Side-chain choices in a minibinder for a bacterial DUF5615 protein

The target is a bacterial DUF5615 domain-containing protein: MGRRRYLIDENTTPALGDQLRRRRPALEVVSVGDETAPPKGTCDPDILLWIETHGFTLVTRNRKSMPDHLHRHLGTGHHIPGILTVRPKAPLRGIVEDLLLIWELADANDYRDQIIHIPL

The starting design is a minibinder of 89 residues: MDPLYVEALYWYRKIRATFDDMDILKVALPLAIASQQLVVAGQKGDEKKKAYFRSELRKLIKELKKLNNKDEDIKNFIKAVKKIIKKYS

The predicted pose of the binder on its target:
């Protein structure tokens, strides 16, 4: 079973994925809108279905509505590998460092069905 | 942010900056995350998640002590996490 995979939502800076790949070329990261990812404009409930099906951890700025979306997703018998929400005004470096550390140190299944706020 | 969690994060960040030991970081990272999750569960009144994360934190504290029970930053991190466990018991 592979390493953790990240999906970056369309409202998170494109530079994040570029920095992750530059720092760790083996790290799998895609952004909403990429050829292998959900198209831009995909609604949050469908994003959750997609990450469940494909085994991705979502990185998102959507701190406010995502808990309700996750609650409904779980309530219908679904699951997710995890959601990492980005704190307002967080510097990109801190976000990158936490994503790299989680990728290096955490088992891909460790944060199933959780919303974790980063940076730590 | 919960002041007890701010305290725990201070010691976590000090450990992260000080230790190159991946065995230490492999336990400290989930301690910081589970501490966050216990605070969130406590603020929501989610008794099942509170119990789950208290149990997880106790296991992780035991693991961290096994790796290093003498370093002052590690001891202070553990003390900070224990305060969180107590607050949301």
């Amino acid at each position: 079973m592979g390493r953790r995979r990240y999906l970056i939502d369309e409202n998170t800076t494109p530079a994040l994925g570029d920095q992750l790949r530059r720092r760790r070329p083996a790290l799998e990261v895609v952004s909403v809108g990429d050829e292998t990812a959900p198209p831009k404009g995909t609604c949050d409930p469908d994003i959750l279905l997609w990450i469940e099906t494909h085994g991705f951890t979502l990185v998102t700025r959507n701190r406010k509505s995502m808990p309700d979306h996750l609650h409904r997703h779980l309530g219908t018998g679904h699951h997710i590998p995890g959601i990492l929400t980005v704190r307002p005004k967080a510097p990109l470096r801190g976000i990158v460092e936490d994503l790299l550390l989680i990728w290096e140190l955490a088992d891909a299944n460790d944060y199933r069905d959780q919303i974790i706020h980063i940076p730590l | 942010m919960d002041p007890l969690y701010v305290e725990a994060l201070y010691w976590y960040r000090k450990i992260r900056a000080t230790f190159d030991d991946m065995d230490i970081l492999k336990v400290a990272l989930p301690l910081a995350i589970a501490s966050q999750q216990l605070v969130v569960a406590g603020q929501k009144g989610d008794e099942k998640k509170k119990a789950y994360f208290r149990s997880e934190l106790r296991k992780l504290i035991k693991e961290l002590k096994k790796l290093n029970n003498k370093d002052e930053d590690i001891k202070n991190f553990i003390k900070a996490v224990k305060k969180i466990i107590k607050k949301y018991s």

The site combines a target helix (D98, L101, I102 and L105), a strand (Q114 to H117) and loop residues including R87, Y111, P119 and the terminal L120. From the binder's first helix, L9, Y12 and R13 gather around target L120, while R16 reaches target D98 and L101. From its second helix, L29 and I33 cover hydrophobic side chains, and Q36 and Q37 hydrogen-bond to the backbone of the target strand.

All structures and changes in binding described here are computed, and none has been checked by experiment. Each mutant changes the binder and is made from, and compared with, the best design so far.

Binder I33 sits against target Y111, I116 and L120. What happens when I33->F puts an aromatic ring among them?

Result: The mutation is predicted to weaken binding greatly. No reliable bound arrangement emerges, so there are no new contacts to inspect. The ring may be the wrong shape for the space isoleucine fills.

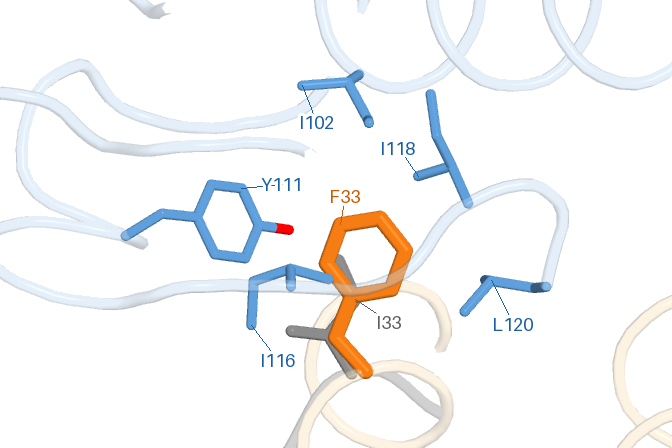
I33->F is shown with the old side chain in gray, the new one in orange, and target Y111, I116, L120 and their neighbours in blue. Here and below, any dashes link polar atoms that lie close in one sampled model; only those that persist from model to model count as bonds in the text.

Binder K26 only grazes target L105. How does K26->M, which offers that leucine an uncharged partner, fare?

Result: This mutant is a far poorer predicted binder. M26 does settle against L105, and binder R16 gains a hydrogen bond to the backbone of target E97, so the contacts leave the loss unexplained.

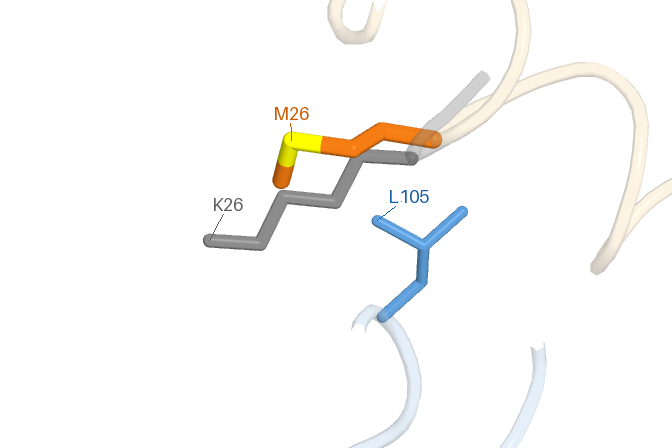
K26->M is shown beside target L105.

What if the same lysine, with its glancing contact to target L105, becomes aromatic through K26->Y?

Result: Binding is again predicted to weaken sharply, although Y26 rests on L105. Perhaps the lysine's charge is useful near this acidic stretch of the target.

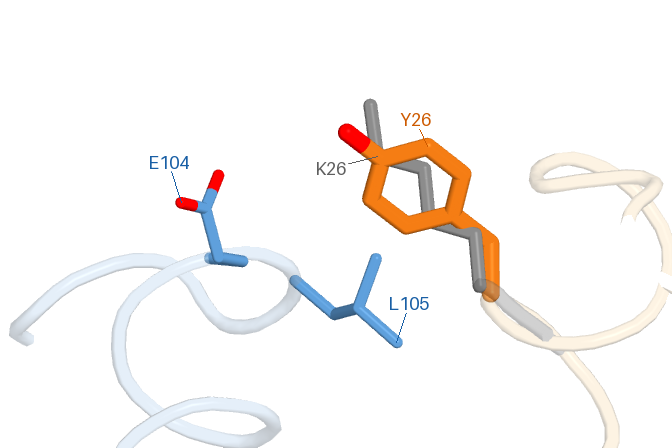
K26->Y is shown with target E104 and L105.

Binder Q37 hydrogen-bonds to the backbone of target I115. What does the much larger side chain of Q37->W do here?

Result: It is predicted to be very harmful. W37 keeps the backbone bond and adds contact with target Y111, Q114 and I116, none of which accounts for the outcome. The strand edge may suit a slim polar group better than a bulky ring.

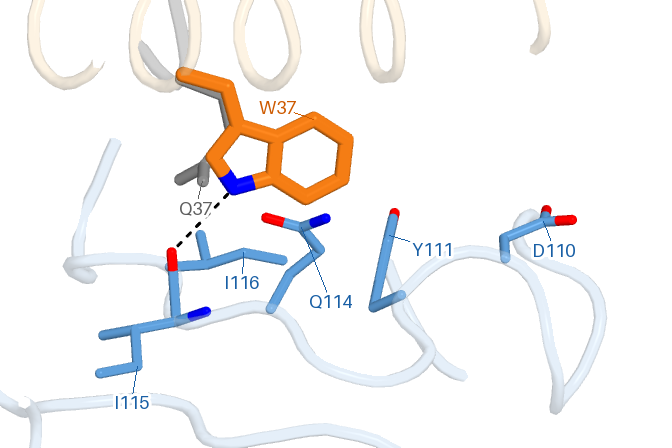
Q37->W is shown among target D110, Y111, Q114, I115 and I116.

Binder Y5 lies just within reach of target R87 and L120. How does Y5->R change the picture?

Result: The mutant is a much poorer predicted binder. R5 ends up near target R87, and repulsion between the positive charges probably outweighs a new hydrogen bond from binder Q37 to target Q114.

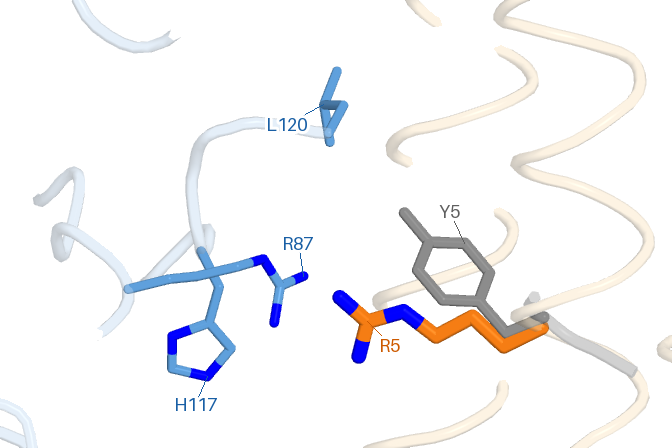
Y5->R is shown with target R87, H117 and L120.

Binder R13 donates a hydrogen bond to the backbone of target L120. What follows when R13->F presents a hydrophobic ring instead?

Result: The swap is predicted to weaken binding severely. F13 hardly meets L120, and its side chain cannot make the bond, which suggests that a polar interaction is given up for almost nothing.

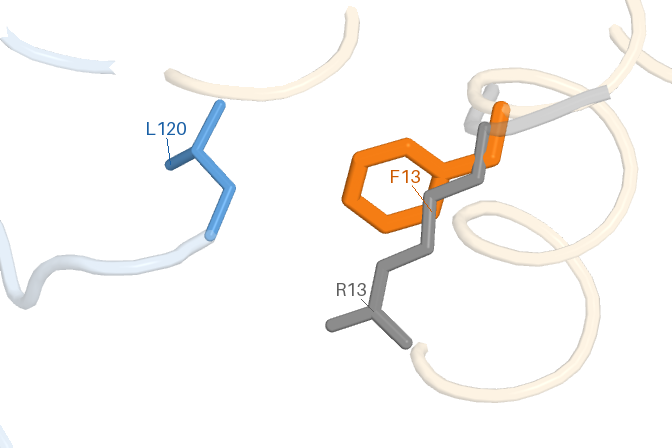
R13->F is shown next to target L120.

Binder L9 leans on target L120. What should we expect from L9->Y?

Result: This mutation is predicted to be strongly harmful. Y9 contacts target P119 and L120, binder M1 reaches target R87, and binder Y5 both touches L120 and bonds to its backbone. Binder R13, however, loses its own bond to that backbone, so the larger ring may rearrange the region at a net cost.

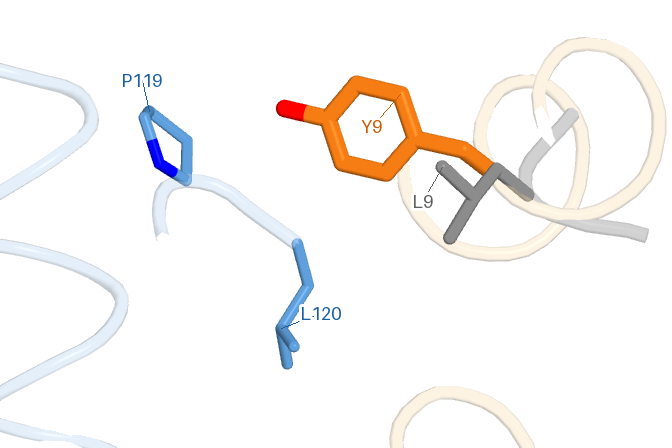
L9->Y is shown with target P119 and L120.

Return to binder K26, which brushes target L105. How does a branched hydrophobic side chain, K26->L, compare?

Result: It makes a poorer predicted binder. L26 lies against target E104 and L105, and binder M22, L29 and P30 gain contact with target L101, L120 and L105, respectively. Binder Q37 loses its bond to target I115. All three replacements add packing and remove the charge, which hints that the charge matters more.

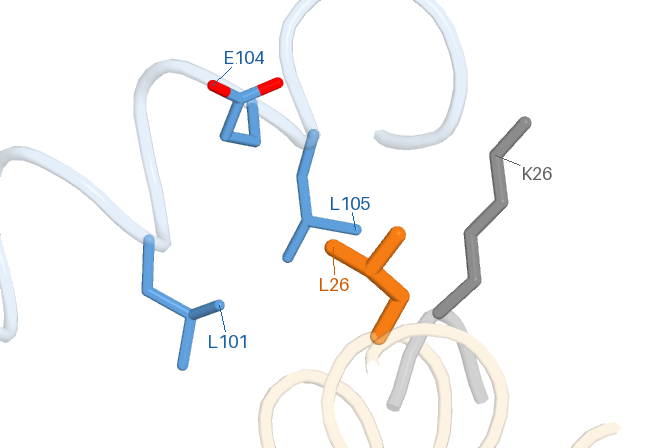
K26->L is shown with target L101, E104 and L105.

The ring of binder Y12 lies against target L120. What happens when Y12->G removes the side chain?

Result: Binding is predicted to weaken. G12 has no lasting contact with the target. The likely cost is lost cover for L120, and glycine may also loosen the helix.

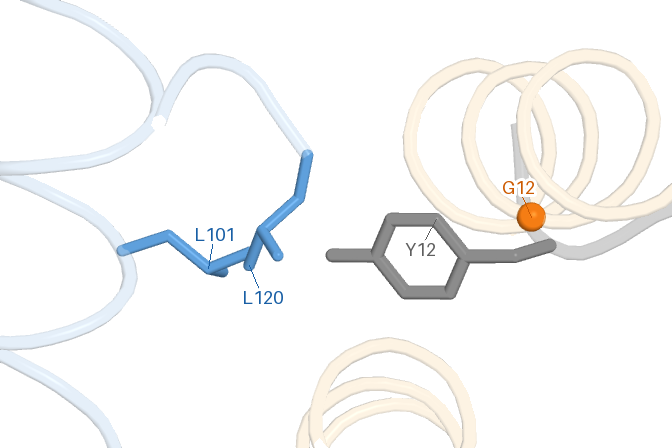
Y12->G is shown with target L101 and L120.

L9->I exchanges the binder leucine resting on target L120 for its isomer. Does the position of a branch matter?

Result: The mutation is predicted to strengthen binding greatly, and it is carried forward in the best design so far. I9 still touches L120, so a new partner is not the explanation. Branching nearer the backbone may give a closer fit without the bulk of tyrosine.

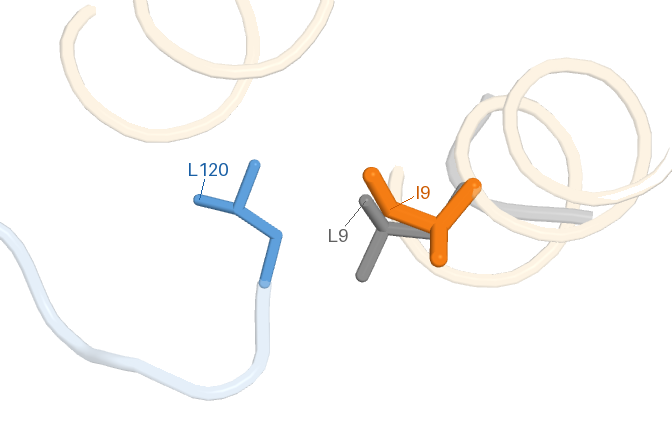
L9->I is shown against target L120.

With I9 in place, binder Y5 rests against target L120. What is the effect of deleting its hydroxyl with Y5->F?

Result: The deletion is predicted to be harmful. F5 leaves L120 and only skims target R87. The hydroxyl plausibly holds the ring near the end of the target chain.

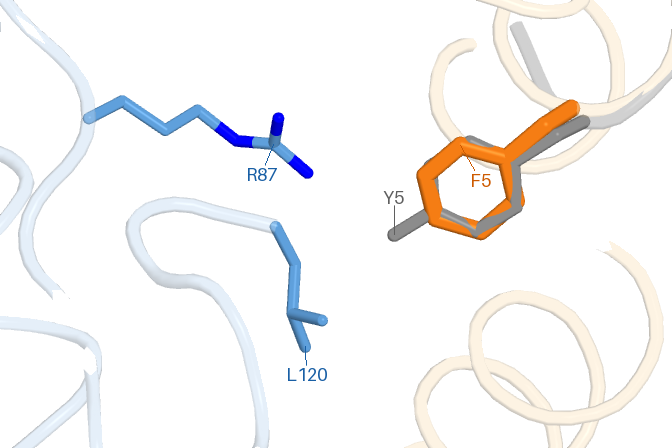
Y5->F is shown with target R87 and L120.

Binder R16 forms a salt bridge with target D98 and touches target L101. How does the small, uncharged side chain of R16->V fare?

Result: This mutant is a better predicted binder, and V16 joins I9 in the best design so far. Valine keeps the L101 contact, binder R13 takes over the salt bridge to D98, and binder L25 meets target L105. The shorter side chain may leave room for R13 and let the helices settle closer.

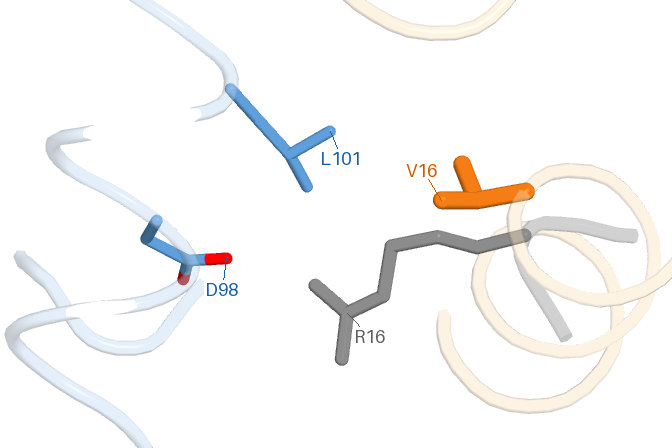
R16->V is shown with target D98 and L101.

Binder R13 now pairs with target D98. What happens if R13->L makes this position aliphatic too?

Result: Binding is predicted to weaken drastically, and the binder can no longer be placed on the target with confidence. As with phenylalanine, the likely problem is a lost polar anchor, and now R16 is not there to pair with D98.

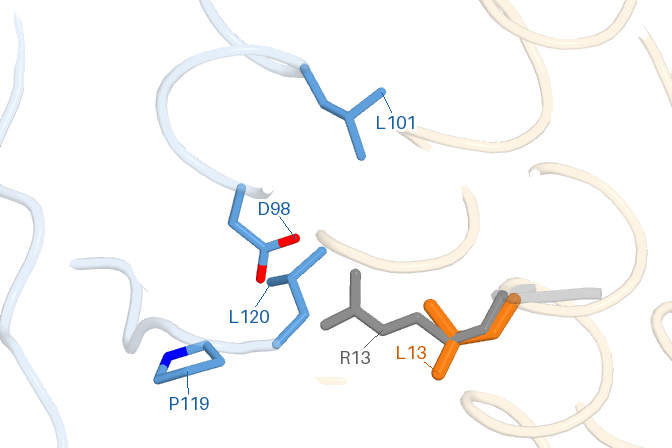
R13->L is overlaid on the earlier design's pose, with target D98, L101, P119 and L120.

Binder P30, in the second helix, makes only faint contact with target Y111. What does P30->K bring?

Result: It is predicted to be harmless but of no clear benefit, so proline stays. K30 just brushes target D110 and Y111, with no salt bridge, suggesting that neither side chain contributes much here.

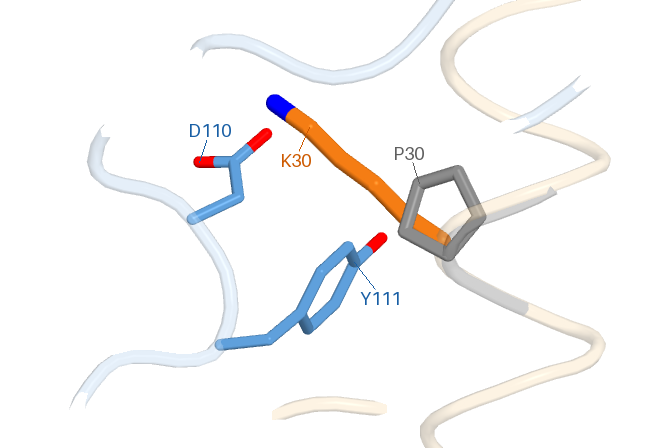
P30->K is shown near target D110 and Y111.

Binder I33 still nestles among target Y111, I116 and L120. How does an isomer exchange, I33->L, play out there?

Result: The mutant is a far poorer predicted binder. L33 keeps the same partners, and binder Q37 adds contact with target I116, so the contacts offer no explanation. The exact shape of isoleucine may be what this patch favors.

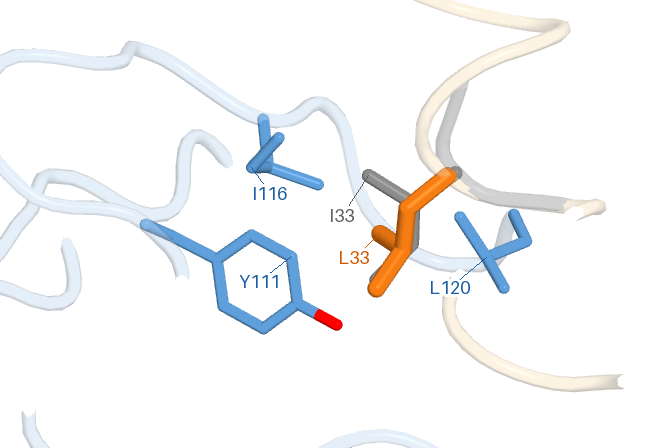
I33->L is shown among target Y111, I116 and L120.

Binder L25 touches target L105. What comes of enlarging it with L25->Y?

Result: The change is predicted to weaken binding. Y25 stays on L105, but binder K26, which lies against that leucine in the best design so far, loses its contact. The ring may crowd its neighbour away.

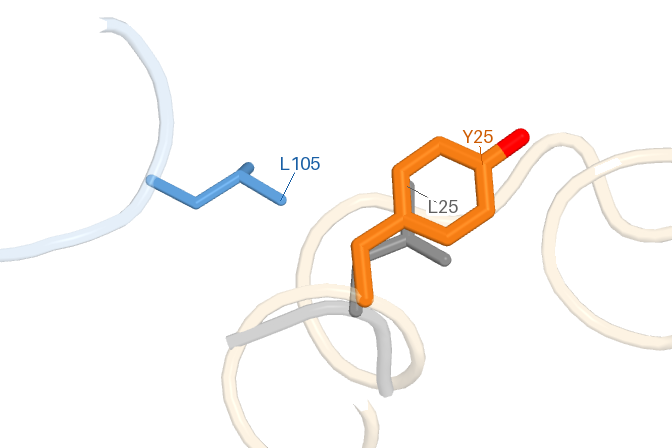
L25->Y is shown beside target L105.

How does a flexible, unbranched side chain, I33->M, compare with the isoleucine against target Y111, I116 and L120?

Result: It is predicted to be harmful. M33 keeps those partners and also reaches target I102, while binder Q37 gains contact with target I116. Taken with phenylalanine and leucine, this suggests that a compact shape, branched near the backbone, counts for more than reach.

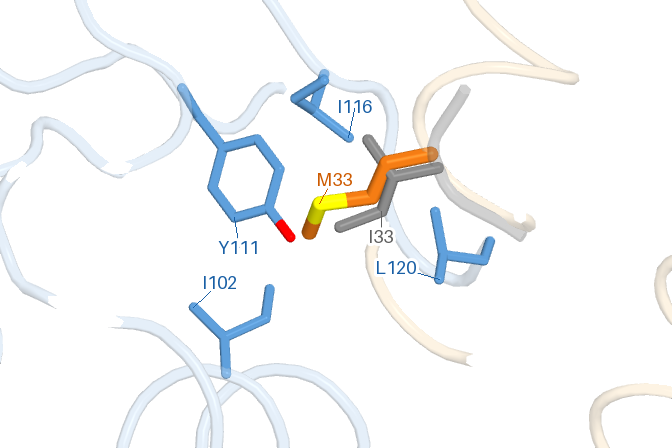
I33->M is shown with target I102, Y111, I116 and L120.

The best design overall carries L9->I + R16->V and is a far better predicted binder than the start, with a confidently modelled interface. Its sequence is: MDPLYVEAIYWYRKIVATFDDMDILKVALPLAIASQQLVVAGQKGDEKKKAYFRSELRKLIKELKKLNNKDEDIKNFIKAVKKIIKKYS

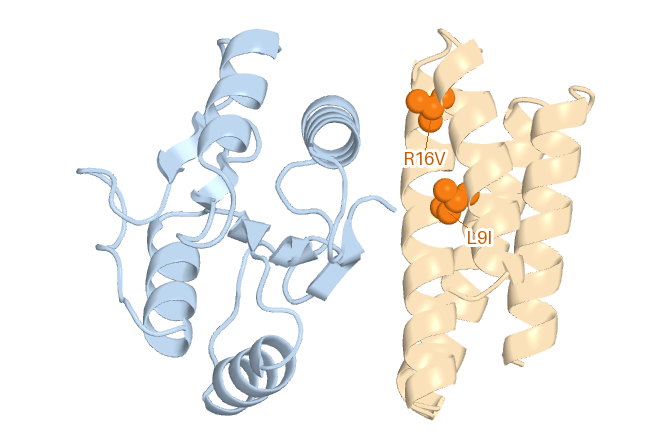
The whole final complex is shown with the target in pale blue, the binder in pale orange, and binder I9 and V16 as orange spheres.

What, then, does this target want from a binder? The predictions favor a closely fitted hydrophobic surround for target L120, with isoleucine at binder positions 9 and 33 and tyrosine at 5 and 12. I33 also covers target Y111 and I116. Along the target helix, they favor a small hydrophobic valine at binder position 16 against target L101, while binder M22, L25, K26 and L29 gather on target L105. The modelled polar anchors are binder R13, paired with target D98, and binder Q36 and Q37, bonded to the backbone of target H117 and I115.

The predictions argue against aromatic replacements at binder positions 9, 25, 33 and 37, hydrophobic replacements for R13 or K26, stripping the side chain from position 12, and a positive charge at position 5 beside target R87. Several mutants gain contacts and still lose predicted binding, so side-chain shape and charge placement appear to be better guides here than added contact alone.